# Mutating a minibinder against elongation factor Ts

A phenylalanine on a helix of bacterial elongation factor Ts stands out at this binding site, which also includes small hydrophobic patches and several lysines and arginines. The binder is a helical miniprotein of 94 residues. All structures and outcomes here come from computed predictions, with no affinity measured.

Target sequence: MIDKIKQLREQTGISIAECKKALEKTNGDMEKAMEALRERSRELVDKKAGAETKEGIIESYIHSNSKIGALVELNCQTDFVALNQDFRALAKDLAMQIAATEVENIDDLLAHPFIKDPSKTIQDLINESIAKLGENIKISKFVRFAI

Starting binder: SKMLKELKKDIKEVEKAIKKAEKEIDDGVISEIMIVLDKYKKYMSPKSLKELRKIVKAVFKLRKMLDVDEYKKEWRKLSKAGLKLLKKLAKENE

Co-folded model of the target and the binder:
Amino acid sequence: MIDKIKQLREQTGISIAECKKALEKTNGDMEKAMEALRERSRELVDKKAGAETKEGIIESYIHSNSKIGALVELNCQTDFVALNQDFRALAKDLAMQIAATEVENIDDLLAHPFIKDPSKTIQDLINESIAKLGENIKISKFVRFAI
Amino acid sequence: SKMLKELKKDIKEVEKAIKKAEKEIDDGVISEIMIVLDKYKKYMSPKSLKELRKIVKAVFKLRKMLDVDEYKKEWRKLSKAGLKLLKKLAKENE
Repeated sequence: MIDKIKQLREQTGISIAECKKALEKTNGDMEKAMEALRERSRELVDKKAGAETKEGIIESYIHSNSKIGALVELNCQTDFVALNQDFRALAKDLAMQIAATEVENIDDLLAHPFIKDPSKTIQDLINESIAKLGENIKISKFVRFAI
Repeated sequence: SKMLKELKKDIKEVEKAIKKAEKEIDDGVISEIMIVLDKYKKYMSPKSLKELRKIVKAVFKLRKMLDVDEYKKEWRKLSKAGLKLLKKLAKENE
């Protein structure tokens, strides 16, 4: 039970209390609980989608060969999240993704499989972070350089 | 003042949200409180800003908790602490 709840939390970003409820409602069925929580995650994202994201950070990644680099602006609602280490780690992962995959625009980036875990898209990664951090998060813009 | 009027309105909304979530913990209430605290932090004294930093750290710890009973206990503590800080700000500006 507790290990299942932890797994649901890790894969969805939804609170531990809601993960417990979903597992109980589905009588311990992990697939049904996961499906319910993914729907919950979409609801949370939709609810927050109109919220302005006036805070954020710019993060960079330079590949080890020094021939590829990226910058990304990742926005959130409060300074508290902008300074949070998990938010900053997300921005670094996005910069690395942009450097690695040569996406053309934000929509292509969001649809692309995440290089560190191809079972999820970048959109899925953003949605998990929104649920986990409790604020709307948007990729504002990015740039990639390659020589 | 316009700020005090807005702050009092926001306090009422936070109180309503906490009361509604009292029996079934709603993760969104903590997010609402954090957003309101951020909105008014520029008007806070150094003492209140120190308390705000403690609340912020505890909220991020809350979101990483893996024990549901500890989560619920800390949720209640933090929602009350956040509301109390906003009310203190309102009282200081009356």

That phenylalanine is F80, and binder M34, D38, K41, L52, V56 and F60 initially surround it from helices 2 and 3. Elsewhere, binder R63 meets target R9 and L133, while binder V68 and Y71 rest on target I16 and A17. Each mutant is built on the best design so far and compared with it.

## 1. F60I/M65R

Should the binder carry F60I/M65R, its predicted affinity falls sharply. On helix 3, F60 lies against target F80, V81 and N84, whereas isoleucine only grazes N84. Binder K64 also loses its salt bridge to target D86. Loop residue 65 skims target I16 either way, so the visible losses center near position 60, though neither mutation is isolated. The starting design stays.

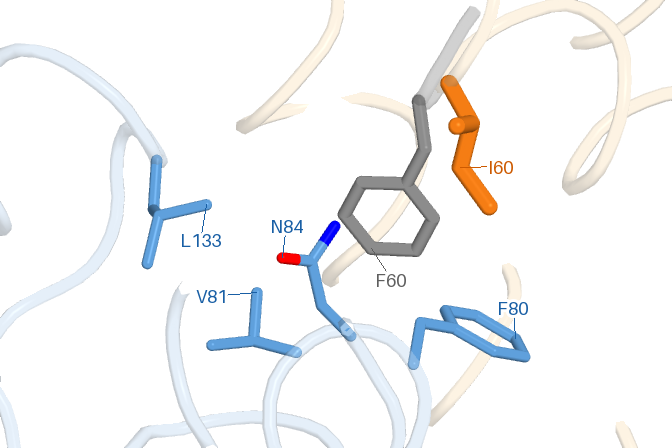
F60I beside target F80, V81 and N84, with the old side chain gray, the new one orange and target residues blue. Throughout, dashed lines are the polar contacts of just the one model drawn; some don't hold up in repeat predictions, and the text doesn't count them.

## 2. D27R/L66V

In the presence of D27R/L66V, modelled binding appears greatly diminished. Arginine on helix 2 keeps the contact with target S15 and adds hydrogen bonds to the backbone of G13 and K132, but brings a positive charge near target R9. Repulsion may outweigh the new bonds. Loop residue 66 still touches target K6 as valine. Both mutations are dropped.

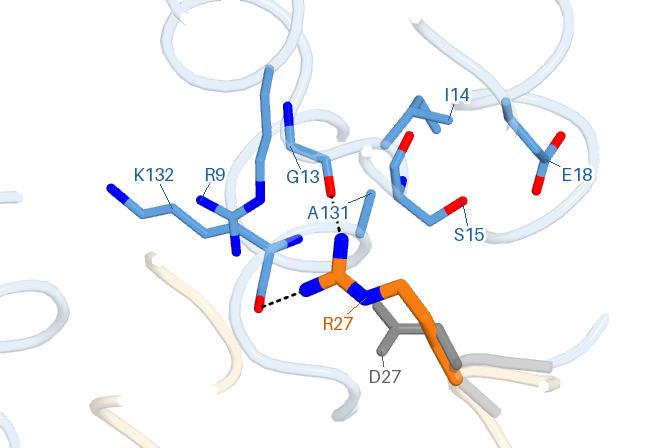
D27R with target R9, G13, S15 and K132.

## 3. G28D/F60E/M65L

With G28D/F60E/M65L applied, binding is predicted to be enhanced. G28 on helix 2 has no steady contact, while aspartate rests on target L44 and forms salt bridges with K47 and K48. E60 trades the ring's packing for a hydrogen bond to target N84, and L65 remains peripheral. Binder D26 gains a salt bridge to target R40, although it also nears the like-charged E18. The new charge pairs plausibly outweigh the lost packing, and all three mutations carry forward.

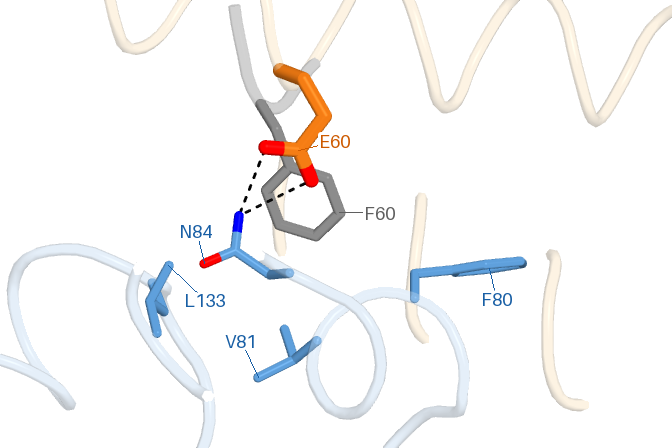
F60E with target F80, V81 and N84.

## 4. M34I/V56I

The prediction for M34I/V56I against this target: unfavorable. Position 34 on helix 2 and position 56 on helix 3 both touch target F80 before and after, so the contacts do not explain the loss. A branched side chain may fit the ring less well than flexible methionine. The pair is set aside.

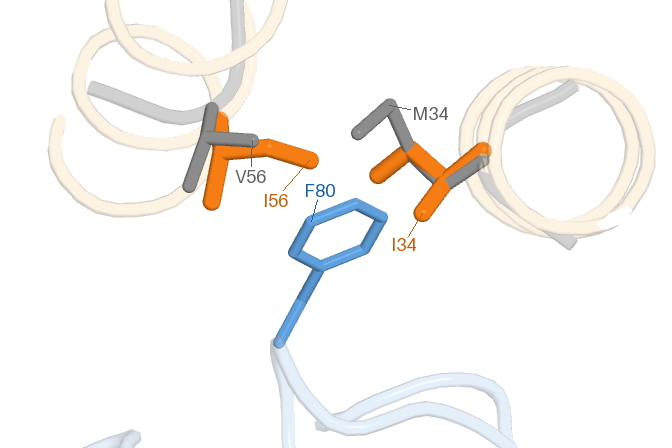
M34I and V56I around target F80.

## 5. E24Q/R63T/V68D

Once E24Q/R63T/V68D is made, the binder is expected to grip far more loosely than the best design so far. Q24 on helix 1 loses the salt bridge to target K21. T63 on helix 3 bonds to target R9 through its backbone but lacks arginine's packing and hydrogen bond at L133. On helix 4, V68 sits against target A17 and K20, while aspartate hardly reaches A17. Any of these losses could matter, and none of the mutations is kept.

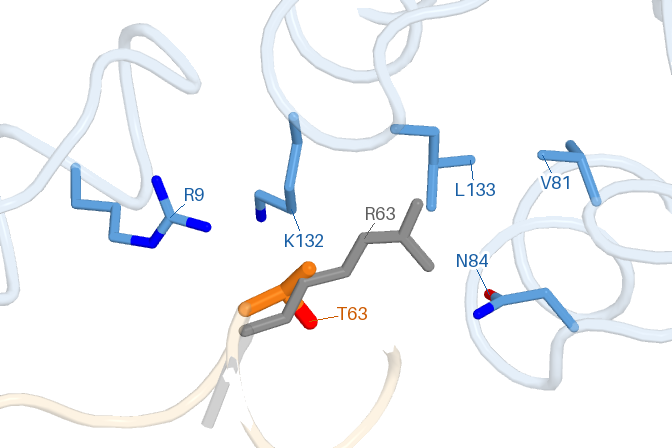
R63T with target R9, K132 and L133.

## 6. I35L/L65Y/L66F

Should the binder carry I35L/L65Y/L66F, its computed affinity drops steeply. Residue 35 on helix 2 shifts from target E135 to Q77. The loop aromatics find no new partners: Y65 brushes target I16 and F66 lies on K6, as the leucines do. The contacts give no clear reason for so large a drop. The mutant is discarded.

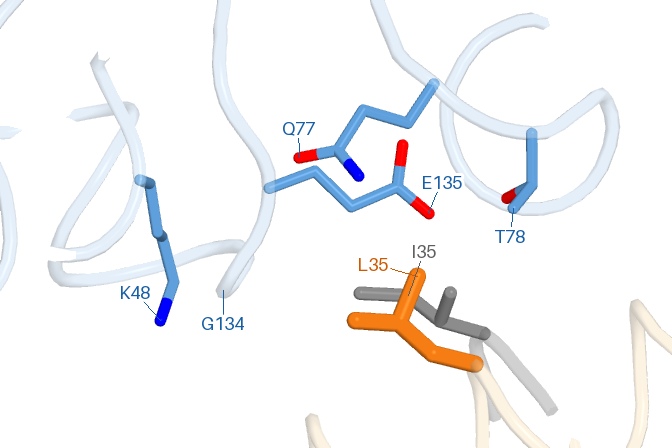
I35L with target Q77 and E135.

## 7. I25N/V56I

In the presence of I25N/V56I, predicted binding appears enhanced. Loop residue 25 gives up a faint contact with target E18, and I56 stays on target F80 with one more carbon than valine. Binder S31 gains hydrogen bonds to target K48 and the G134 backbone, while binder E60 loses its bond to target N84. Fuller packing or a small shift in seating may be responsible. Both mutations carry forward.

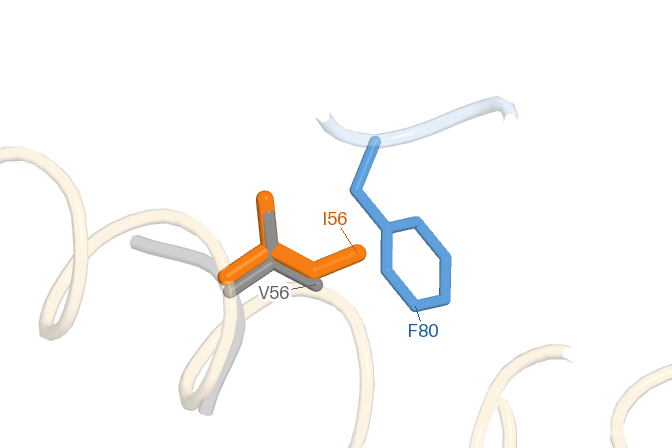
V56I beside target F80.

## 8. M34I/R53K

With M34I/R53K applied, binding is predicted to be reduced. Residue 53 on helix 3 has no steady target contact in either form. I34 still meets target F80, but binder S31 loses its bonds to target K48 and G134. M34I is shared with mutant 4, which suggests that methionine suits this spot better. The best design so far is unchanged.

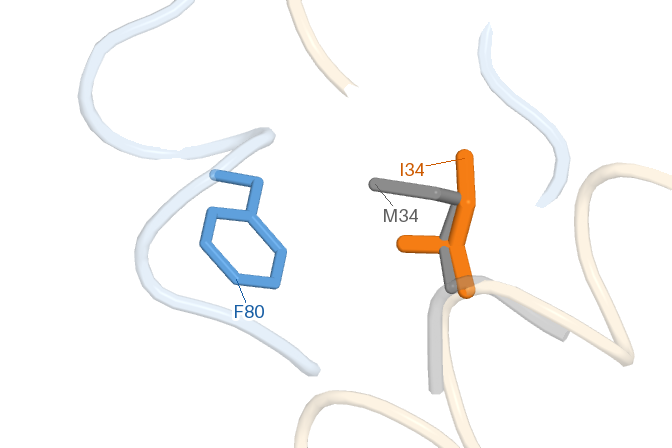
M34I beside target F80.

## 9. E32W/M34E

The prediction for E32W/M34E against this target: strongly unfavorable. On helix 2, E32 pairs with target K47 and M34 lies on F80. The mutant cannot be placed reliably, so its contacts are unknown. Removing a salt bridge while putting a carboxylate beside an aromatic ring is a plausible cause. Neither mutation is kept.

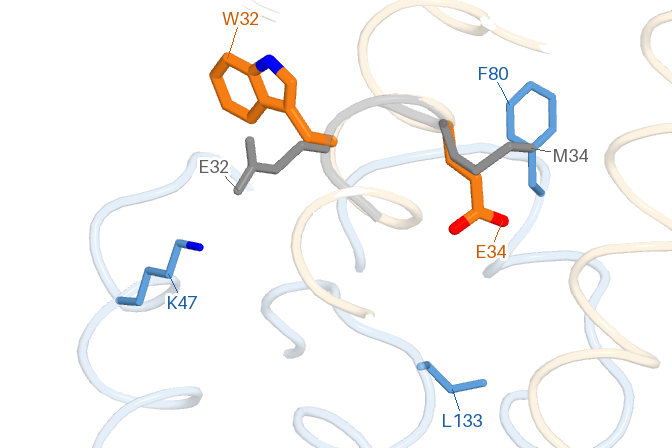
E32W and M34E laid onto the earlier design's pose, with target K47, F80 and L133.

## 10. L66D/E70T

Once L66D/E70T is made, the binder is expected to hold the target more tightly than the best design so far. L66 simply leans on target K6, whereas aspartate keeps that contact and forms salt bridges with K6 and R9. Residue 70 on helix 4 has no steady contact before or after, so charge pairing at 66 is the likelier cause. Both mutations carry forward.

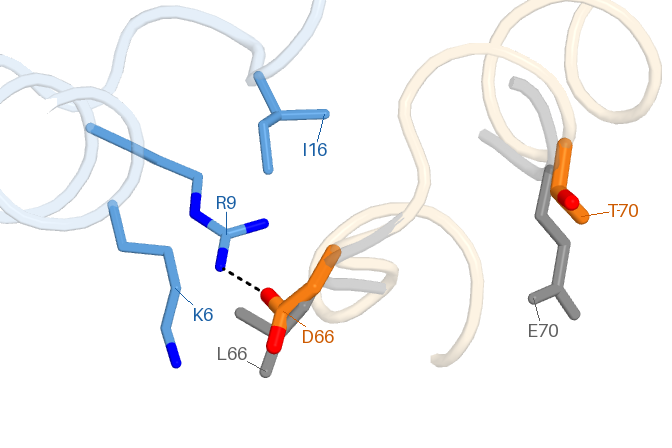
L66D and E70T with target K6, R9 and I16.

## 11. D26Y/R63L

Should the binder carry D26Y/R63L, its predicted affinity falls a long way. Loop residue 26 escapes target E18 but loses its salt bridge to R40, which binder D27 takes over. L63 cannot reproduce arginine's hydrogen bonds to the backbone of target K132 and L133, and only grazes them. Together with mutant 5, this hints that position 63 needs a long hydrogen bond donor. The mutant is dropped.

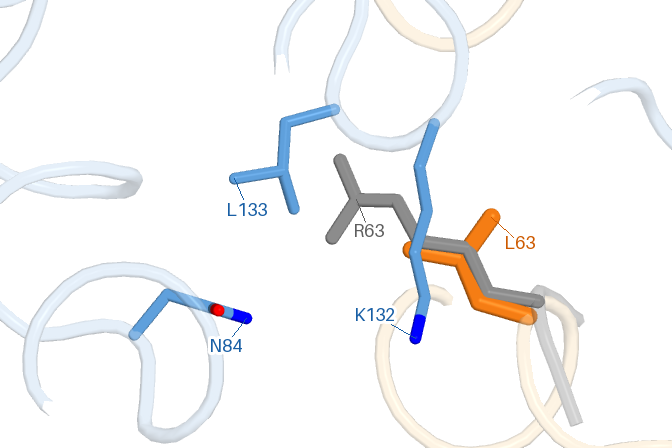
R63L with target N84, K132 and L133.

## 12. E60Q/D66S

In the presence of E60Q/D66S, modelled binding appears much weaker. Q60 loses only a glancing contact with target N84. Neutral S66 gives up the salt bridges to target K6 and R9, probably the greater cost. The best design so far stands.

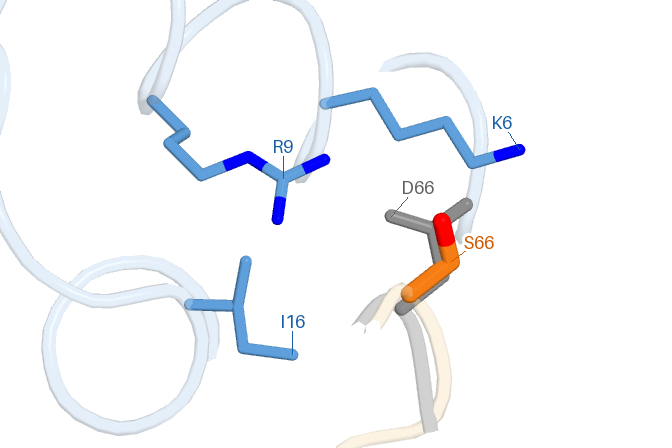
D66S with target K6, R9 and I16.

## 13. D26Y/E60G

With D26Y/E60G applied, binding is predicted to be greatly reduced. Y26 lies against target R40 without the salt bridge, and G60 leaves the interface and may destabilize helix 3. Binder D28 and S31 also lose their bonds to target K48, as binder E32 does to target K47, suggesting a wider disturbance of this polar network. Neither mutation is kept.

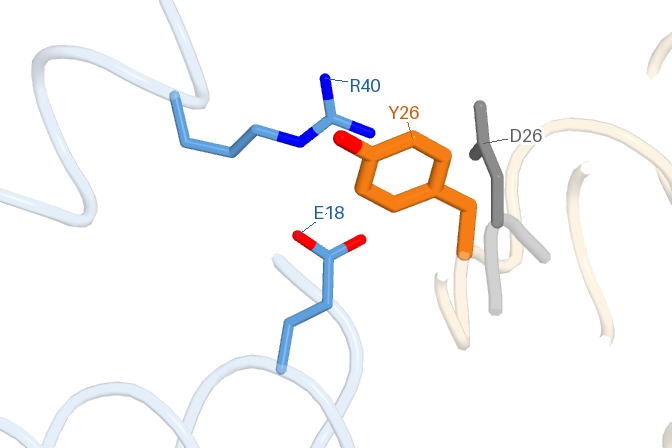
D26Y with target E18 and R40.

## 14. K41R/D66H

The prediction for K41R/D66H against this target: strongly unfavorable. R41 on helix 2 preserves lysine's salt bridge to target D79 and its contact with F80. H66 loses target K6 and R9 and merely brushes I16. As with serine, the missing negative charge is the likely problem. The mutant is set aside.

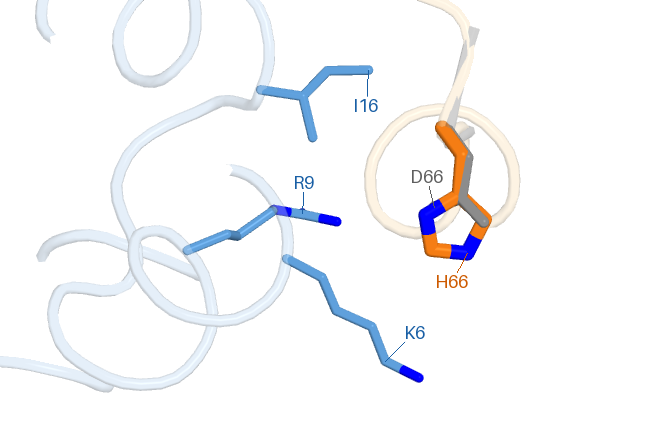
D66H with target K6, R9 and I16.

## 15. D28W/I56W/E60L

Once D28W/I56W/E60L is made, the binder is expected to grip much more loosely than the best design so far. W28 spreads over target L44, K48, A131 and G134 but forfeits the salt bridges to K47 and K48. W56 reaches target L83 as well as F80, while binder K41 slips off that ring. L60 remains marginal. The added bulk apparently cannot replace the charge pairs, and the mutant is dropped.

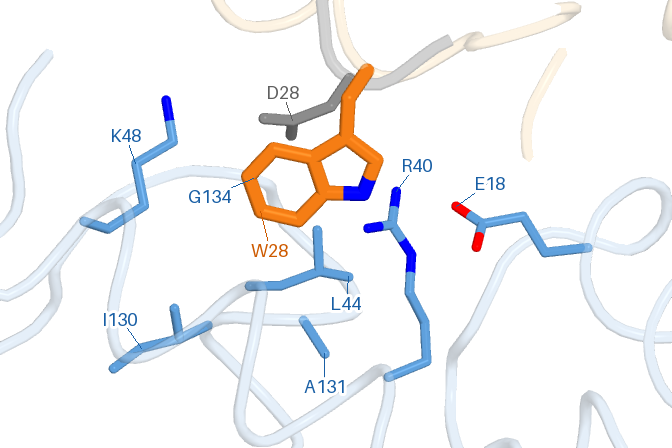
D28W with target L44, K48, A131 and G134.

## 16. K64Q/L65I

Should the binder carry K64Q/L65I, its computed affinity falls. Residue 64 at the end of helix 3 still skims target R9, and loop residue 65 keeps its backbone hydrogen bond to it. Binder K72 loses contact with target A17, but the local contacts leave the result unexplained. Neither mutation is kept.

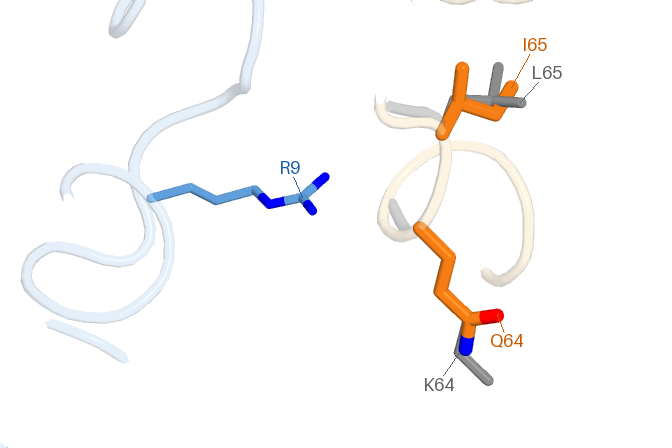
K64Q and L65I beside target R9.

## The resulting design

The overall best is mutant 10, which carries I25N/G28D/V56I/F60E/M65L/L66D/E70T. Its predicted binding is far better than that of the starting design, and its interface is modelled with confidence.

Final binder: SKMLKELKKDIKEVEKAIKKAEKENDDDVISEIMIVLDKYKKYMSPKSLKELRKIIKAVEKLRKLDDVDTYKKEWRKLSKAGLKLLKKLAKENE

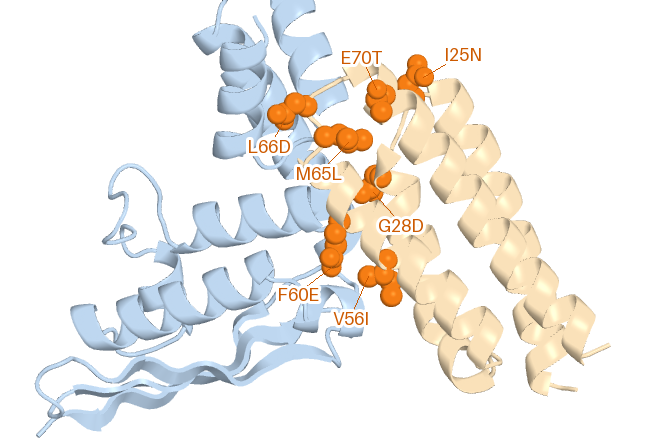
The final complex, with the target pale blue, the binder pale orange and side chains that differ from the start as orange spheres.

## What this target wants

Every mutant combines mutations, so preferences at single positions are inferences. The predictions favor acidic binder residues facing the target's basic patches: D66 at K6 and R9, D28 at K47 and K48, E32 at K47, and D26 at R40. Around target F80 they favor medium-sized hydrophobic side chains, with binder M34, L52 and I56 on the ring and binder K41 pairing with target D79. Binder R63 and S31 supply hydrogen bonds to the target backbone from K132 to G134, while binder V68 and Y71 cover target I16 and A17.

The predictions disfavor mutants that replace those acids with neutral or aromatic residues, shorten binder R63, or put isoleucine or glutamate at binder position 34. At this site, matching charges appears more useful than adding bulk.